Designing a minibinder for the Core-2/I-Branching enzyme

The target is the Core-2/I-Branching enzyme from Acidocella.

Target sequence: MSANGNEIAVLLLCHAAPEGLGGMARFFADSGFDLFAHVDAKVDEAPFRAQAPWVQFISPRLEVFWRGFSMVEATVALIEAARARRPYARYMLLSDDTVPLQSLSLIRNALLGDEEFAAFGPVEAHRGRYEGYFLFDSPATQLRWIPGVQRVVTPGLIARVKRAEALMARGKAPLPVFWYGSQWMALTAPSIERILARWHSDEWLRESFAFADAPDESYFQTILGEQLGRIDRGLVYVDWSTPEPPRVFTEISALEAVEPGGFMFLRKARLAPEALRQWVDRLRG

Starting binder sequence: MDFFDFFDFDDDDEKREKLREIMIQIFEEFVRYVDDGLSDEEIEEIANELADEFEEEYEDDGEKFFEALKGGDAEFFVQLYKFVKKFLERLK

Computed backbone of the complex, before any changes:
């Protein structure tokens, strides 16, 4: 920990679990971490603020869509807000439905080192996610509003269709290698600066990924992979024994059964508030 | 809950009706953009006519529309936009 302030920024994508954010805030309190939260504009921010009053909530907020480029945009907004606060040595991306899986001391010691925590590599079998043209930042394509929903209304659909049409005529930026992996990463400042430099300098790449499928799993990884190559040091454990969605952990006993395997966090978790507090306090020490 | 979790219908007619409702709403958005002088009532009427013409042209393929929605297929939506423009030109 530096003599002049905290060295690690925790960047939190929030959309559904105010208590989960509260648990993370409790876990990291007074331990050398600053927390930044982006709450999806589609939901009420007040419950999140109530759970975690010392966390820095960023604005303006974006509507964030599953598989959409809006997830990349929200991540960059968090990075830039933290960067503007101070020059952190490390930036870590987590969600509100994440819980710690290791002790605070183990996690802190690992994050104070210089290792990149990420899991990605070349995956040509998934290149279609990049080369195809997708509209996942539109409510029409998310369609979670249909049962019990009054209507499909998206004032932005046409603008997105027109942008897609223009990009299809231009063609996407060529990628010699398609990099793919987990969006959950804990990156050193040099890696973050590389992401931001590319974000600001390469409009064609941004637009190309704006119409990709789940670009949060490939955009940052492509930028980092070009310099760093494959990284196999994953940050967040996910149980894919059930495909989409992955397993949701609701009990401490299920968490206790997990062999961490080097992972420091786990998602998805939806513990009852008291169980979450108990788990967090146990790992905090 | 995912949109496609709600397409577990007991019969094909119910599923087809829901897909038509979604298609009409998408056509309403396209129509409103192409001709901003139309009333809401005119837009709804035209969108229903577009849905009828689309179903006639693609009659076996509520499944094509469903799969394009499920896959977020931008090329399909570009084709729908062109379909709307062509239809509105014929009304002039």
């Amino acid at each position: 920990m530096s003599a002049n302030g905290n060295e690690i920024a925790v960047l939190l994508l929030c959309h559904a679990a105010p208590e989960g954010l509260g648990g993370m805030a409790r876990f990291f309190a007074d331990s050398g971490f600053d927390l930044f939260a982006h709450v999806d504009a589609k939901v009420d921010e007040a419950p999140f603020r109530a759970q975690a009053p010392w966390v820095q909530f960023i604005s303006p907020r974006l509507e964030v869509f599953w598989r959409g480029f809006s997830m990349v945009e929200a991540t960059v907004a968090l990075i830039e807000a933290a960067r503007a606060r101070r020059p952190y040595a490390r930036y870590m991306l987590l969600s509100d439905d994440t819980v710690p899986l290791q002790s605070l001391s183990l996690i802190r010691n690992a994050l104070l080192g210089d290792e990149e925590f990420a899991a990605f590599g070349p995956v040509e079998a998934h290149r279609g996610r990049y080369e195809g043209y997708f509209l996942f930042d539109s409510p029409a394509t998310q369609l979670r509003w249909i049962p019990g929903v009054q209507r499909v209304v998206t004032p932005g659909l046409i603008a997105r269709v027109k942008r897609a049409e223009a990009l299809m005529a231009r063609g996407k930026a060529p990628l010699p290698v398609f990099w793919y992996g987990s969006q959950w990463m804990a990156l050193t400042a040099p890696s973050i600066e590389r992401i931001l430099a590319r974000w600001h300098s390469d409009e064609w790449l941004r637009e190309s990924f704006a119409f990709a499928d789940a670009p949060d799993e490939s955009y940052f990884q492509t930028i980092l992979g070009e310099q760093l190559g494959r990284i196999d040091r994953g940050l967040v454990y996910v149980d894919w024994s059930t495909p989409e969605p992955p397993r949701v952990f609701t009990e401490i006993s299920a968490l206790e059964a997990v062999e961490p395997g080097g992972f420091m966090f786990l998602r998805k978790a939806r513990l009852a508030p008291e169980a979450l507090r108990q788990w967090v306090d146990r790992l905090r020490g | 809950m995912d949109f496609f979790d709600f397409f577990d219908f007991d019969d094909d007619d119910e599923k087809r009706e829901k897909l038509r409702e979604i298609m009409i709403q998408i056509f309403e958005e396209f129509v409103r953009y192409v001709d901003d002088g139309l009333s809401d009532e005119e837009i709804e009427e035209i969108a229903n006519e577009l849905a009828d013409e689309f179903e006639e042209e693609y009659e076996d393929d509520g499944e094509k529309f469903f799969e394009a929605l499920k896959g977020g297929d931008a090329e399909f939506f570009v084709q729908l936009y062109k379909f709307v423009k062509k239809f509105l030109e014929r009304l002039k």

All structures and binding changes here are computed predictions, not measurements.

How does binding shift, if at all, with the binder mutations Leu69Glu/Tyr81Lys?

Prediction: It shifts downward. In helix 3, Glu69 gives up leucine's contact with target Leu143. In helix 4, Lys81 trades tyrosine's packing against target Lys162 for a salt bridge to target Glu165. The new charge pair may not repay the lost packing, and the start remains the best design so far.

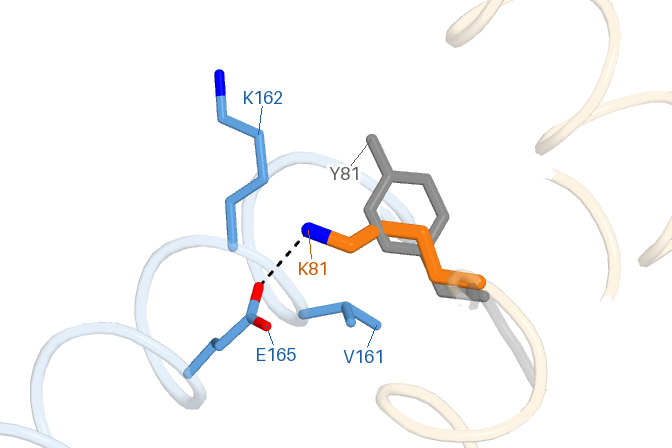
Tyr81Lys, with the old side chain gray, the new one orange, and target Val161, Lys162 and Glu165 blue. In every panel, a dashed line is a polar contact in that particular model; a bond that most other predictions lack is treated as absent in the text.

Would Glu28Tyr/Ala74Thr/Glu75Phe make a stronger or a weaker candidate?

Prediction: Much weaker, it seems, with no reliable placement on the target. Originally, Glu28 in helix 1 forms a salt bridge with target Arg151. In helix 4, Ala74 shares a backbone hydrogen bond with target Tyr133, and Glu75 rests against target Met168. Any of these mutations could be responsible, and none is kept.

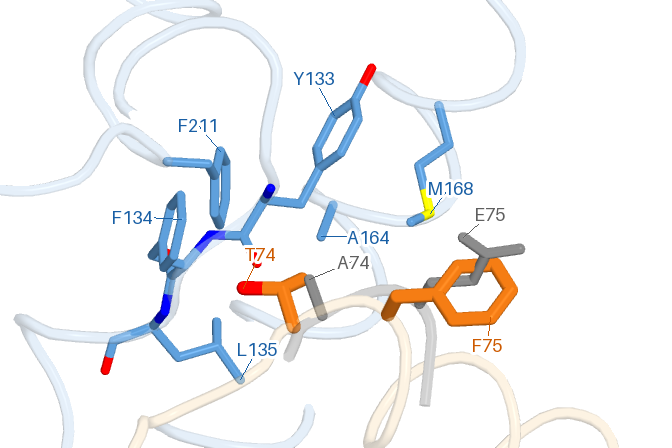
Ala74Thr/Glu75Phe near target Tyr133, Leu135 and Met168.

Does Met1Asp/Gly72Tyr cost us anything in binding?

Prediction: No cost; binding roughly holds. Neither residue at the binder's first position has a stable partner. In the loop before helix 4, Tyr72 keeps glycine's backbone hydrogen bond to target Leu135, adds packing against target Leu135, Phe136 and Gln142, and hydrogen bonds to the backbone of target Leu143. These additions bring no evident gain, so we stay with the start.

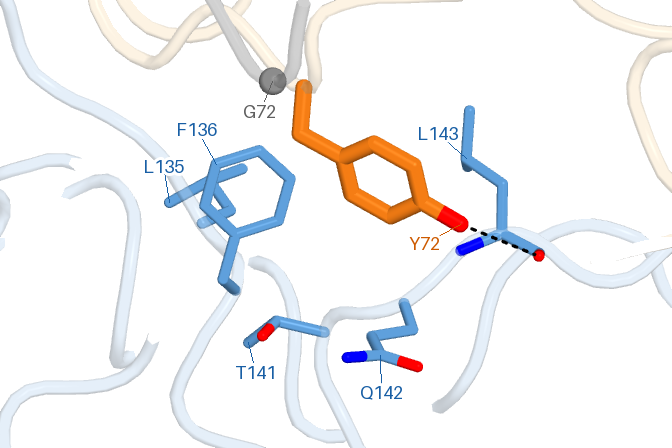
Gly72Tyr beside target Leu135, Phe136, Gln142 and Leu143.

What is the expected binding outcome of Ile22Leu/Phe77Arg/Val78Ile?

Prediction: Probably greatly diminished binding, with no dependable bound structure. Ile22 in helix 1 only grazes target Val152, while in helix 4 Phe77 lies against target Leu135 and Thr141, and Val78 against target Glu165. Putting charged arginine on a largely nonpolar patch is the likeliest problem, though it is not tested alone. The design is dropped.

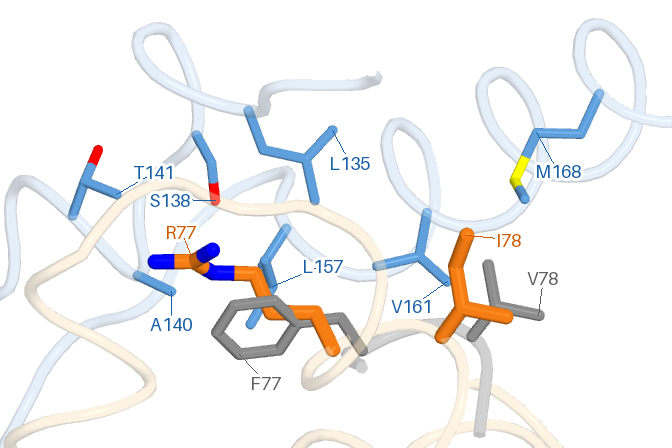
Phe77Arg/Val78Ile near target Leu135, Thr141, Val161 and Met168.

Which way, if any, does binding move with Asp2Glu/Glu29Tyr?

Prediction: It hardly moves. In helix 1, Glu29 contacts target Thr154 and Leu157 and hydrogen bonds to their backbones. Tyr29 spreads over target Val153, Pro155, Leu157 and Ile158, bonding to the backbone at Thr154 and Pro155. However, binder Gln25 and Glu28 lose contact with target Arg151, perhaps offsetting this. In the opening loop, Glu2 loses aspartate's faint touch on target Arg144. Neither mutation carries forward.

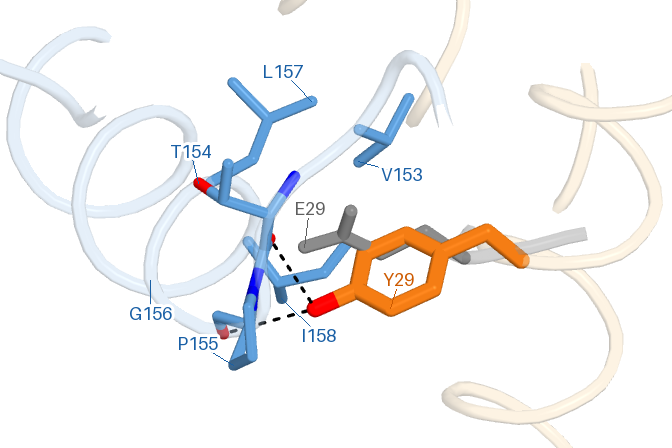
Glu29Tyr along target Val153 to Ile158.

Is Glu29Gln/Tyr33Trp/Gly72Lys a stronger or a weaker candidate?

Prediction: Weaker, it seems. Gln29 meets target Val153 but lacks glutamate's hydrogen bonds, and Lys72 touches target Phe136 but loses the backbone bond to target Leu135. In helix 1, Trp33 keeps tyrosine's contact with target Ile158 and also reaches Lys162. The binder repositions, and the lost bonds may outweigh the added packing. We keep the start.

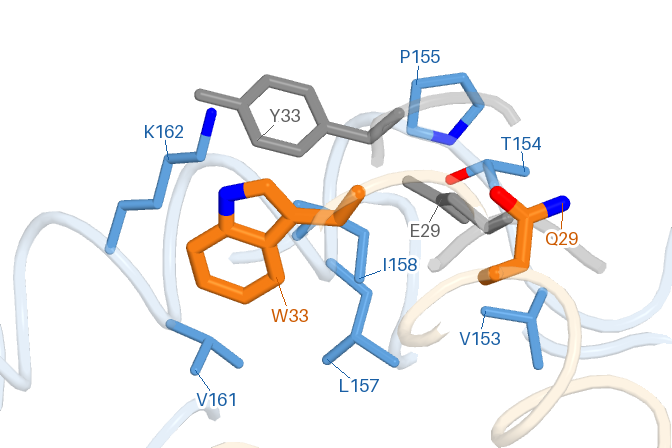
Glu29Gln/Tyr33Trp near target Val153, Thr154, Ile158 and Lys162.

Is there any binding cost to Asp2Gln/Glu29Tyr/Ala74Pro?

Prediction: Yes, a large one, and no convincing complex emerges. Tyr29 is tolerated in an earlier design and binder position 2 is peripheral, so suspicion falls on Pro74. Proline has no amide hydrogen and restricts the backbone, which could disrupt alanine's bond to target Tyr133. These mutations are discarded.

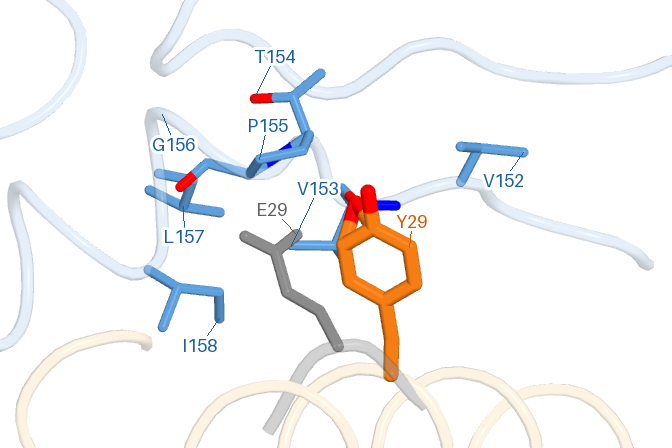
Glu29Tyr beside target Val152 to Ile158.

What should we expect from Phe30Val/Tyr81Phe?

Prediction: Probably unchanged binding. Shrinking Phe30 in helix 1 removes its contacts with target Leu157, Ile158 and Val161. Meanwhile, position 81 moves from target Lys162 onto Ile158 and Val161, so one ring may be compensating for the other. The start is still the best design so far.

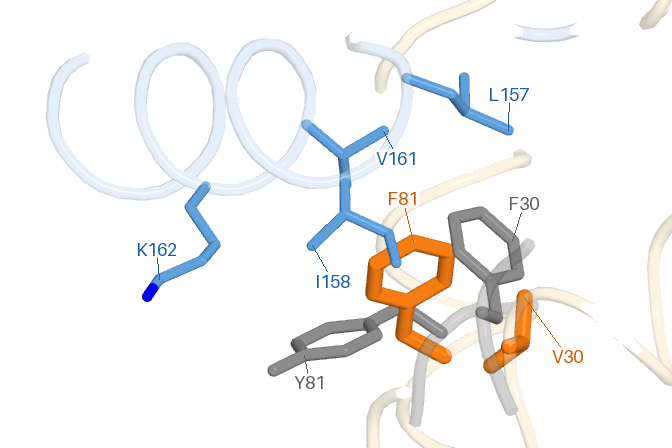
Phe30Val/Tyr81Phe with target Leu157, Ile158, Val161 and Lys162.

How does binding shift, if at all, with Glu29Asn/Phe77Trp/Val78Leu?

Prediction: It shifts downward. The shorter Asn29 bonds to the target backbone at Val153 instead of Thr154 and Leu157. Trp77 keeps target Leu135 and exchanges Thr141 for Ala140 and Leu157, while Leu78 adds target Val161. The binder moves and its Glu28 salt bridge breaks. Extra bulk in helix 4 may contribute, but no cause is isolated, and the design is set aside.

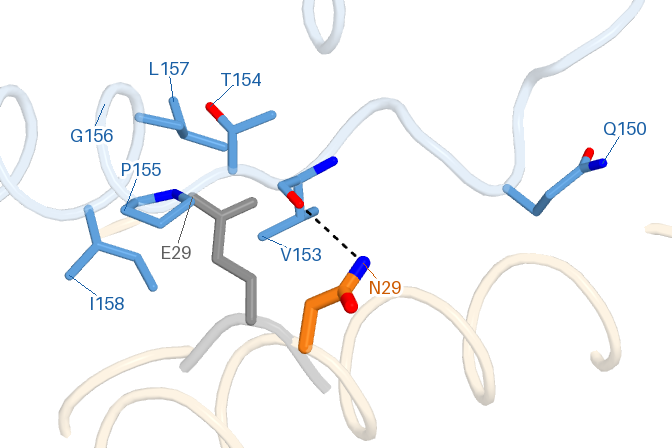
Glu29Asn near target Val153, Thr154 and Leu157.

Would Lys70Trp/Phe77Val strengthen or weaken the candidate?

Prediction: Weaken it, apparently. In helix 3, Lys70 only brushes target Phe136, whereas Trp70 lies against target Leu143 and Arg144. Val77 still reaches target Leu135 but no longer Thr141. Valine plausibly underfills the space the ring occupied, and neither mutation is retained.

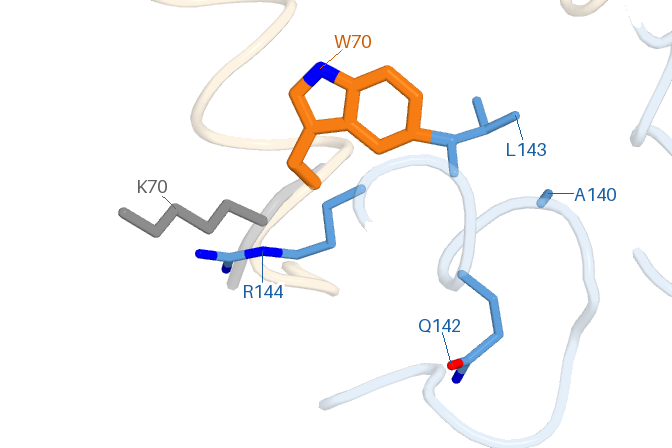
Lys70Trp beside target Leu143 and Arg144.

Does Asp2Glu/Glu29Met cost us any binding?

Prediction: No; binding stays about level. Glu2 again has no lasting partner. Met29 replaces glutamate's hydrogen bonds with wider packing across target Val153, Thr154, Leu157 and Ile158, suggesting that this stretch accepts either kind of contact. The start stays in place.

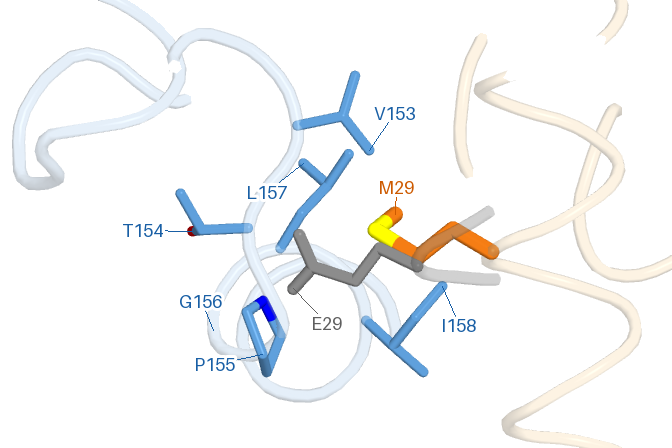
Glu29Met along target Val153 to Ile158.

What is the expected outcome of Leu69Lys/Ala74Leu?

Prediction: Probably little change in binding. Leu74 preserves alanine's contacts, including the backbone bond to target Tyr133, and extends to target Phe134, Val161, Ala164 and Phe211. This nonpolar pocket appears to have room, but Lys69 loses target Leu143, and the repositioned binder lets go of target Arg151. Gains and losses may cancel, and the design is not adopted.

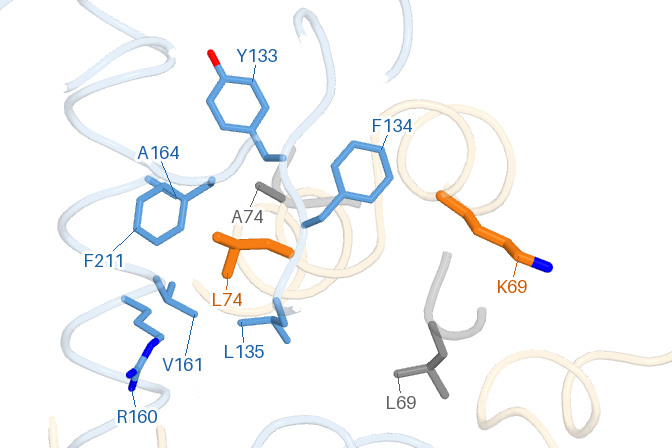
Leu69Lys/Ala74Leu with target Tyr133, Phe134, Leu135 and Phe211.

Which way, if any, does binding move with Asp10Pro/Phe77Tyr?

Prediction: It moves upward. Tyr77 retains phenylalanine's contacts with target Leu135 and Thr141 and adds Leu157 and Val161. Elsewhere, binder Lys18 meets target Trp145, although the Glu28 salt bridge goes. Loop position 10 has no stable target contact before or after, so the ring's broader packing is the likelier explanation, though proline could help by stiffening the loop. Both mutations carry forward in the new best design so far.

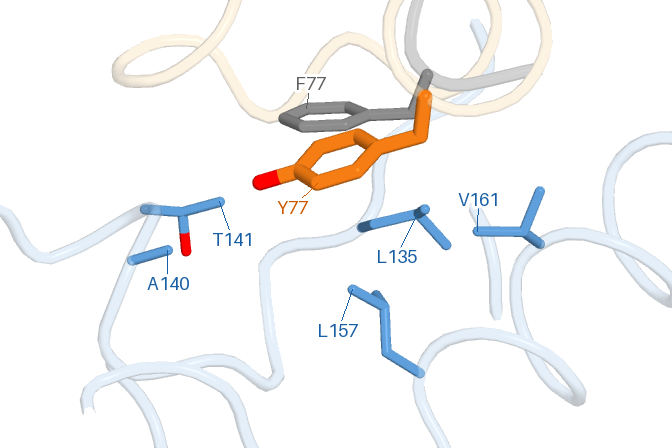
Phe77Tyr among target Leu135, Thr141, Leu157 and Val161.

Would adding Phe7Tyr/Tyr33Asp/Lys70Asp to that design give a stronger or a weaker candidate?

Prediction: Stronger, it seems. In the opening loop, Phe7 has no settled partner, but Tyr7 lies against target Arg144, Trp145 and Pro147. Asp33 stays against target Ile158 and turns tyrosine's packing with target Lys162 into a salt bridge. Asp70 swaps lysine's contact with target Leu143 for a salt bridge to target Arg144. The binder shifts, shedding some contacts at its Gln25 and Ile26. Matching the target's positive charges plausibly helps, but the mutations share the credit, and all are kept.

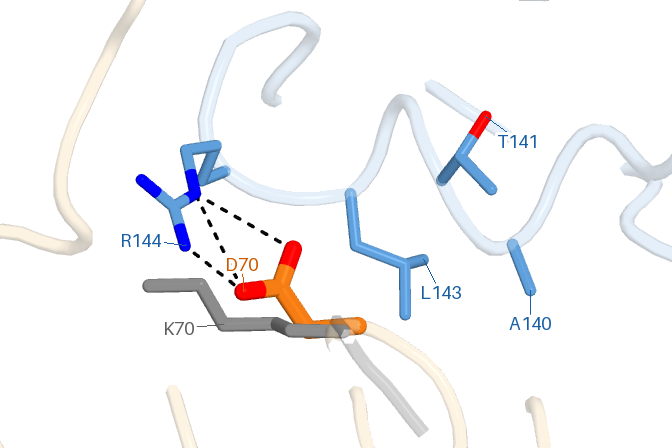
Lys70Asp beside target Leu143 and Arg144.

The best design overall carries Phe7Tyr/Asp10Pro/Tyr33Asp/Lys70Asp/Phe77Tyr. It is predicted to bind better than the start, with a confidently modelled interface.

Final binder sequence: MDFFDFYDFPDDDEKREKLREIMIQIFEEFVRDVDDGLSDEEIEEIANELADEFEEEYEDDGEKFFEALDGGDAEFYVQLYKFVKKFLERLK

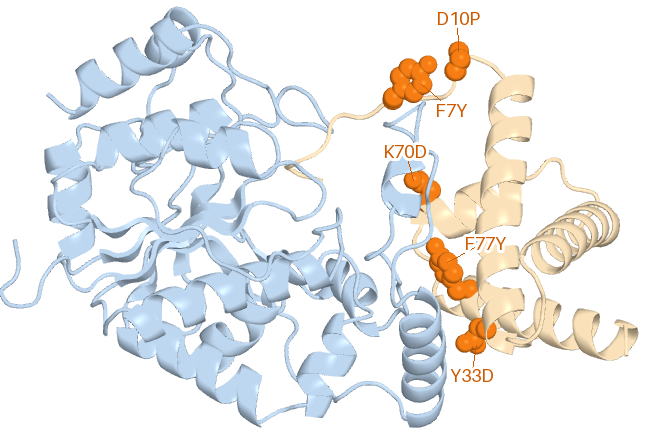
The final complex, with the target pale blue, the binder pale orange, and side chains that differ from the start as orange spheres.

For this target, the predictions favor a nonpolar core edged with complementary charges. At the center, binder Tyr77, Phe30 and Tyr81 cover target Leu135, Leu157, Ile158 and Val161, while binder Leu69 covers target Leu143. Backbone hydrogen bonds join binder positions 72 and 74 to target Leu135 and Tyr133. Around these, binder Asp33, Asp70 and Lys82 pair with target Lys162, Arg144 and Glu165, and aromatic residues in the opening loop, including Tyr7, lie against target Trp66, Arg144 and Trp145.

Binder position 29 accepts glutamate, tyrosine or methionine, and added packing alone often brings no predicted gain. Although each appears only alongside other mutations, the choices to be wary of are arginine, valine or tryptophan at 77, threonine or proline at 74, and glutamine or asparagine at 29.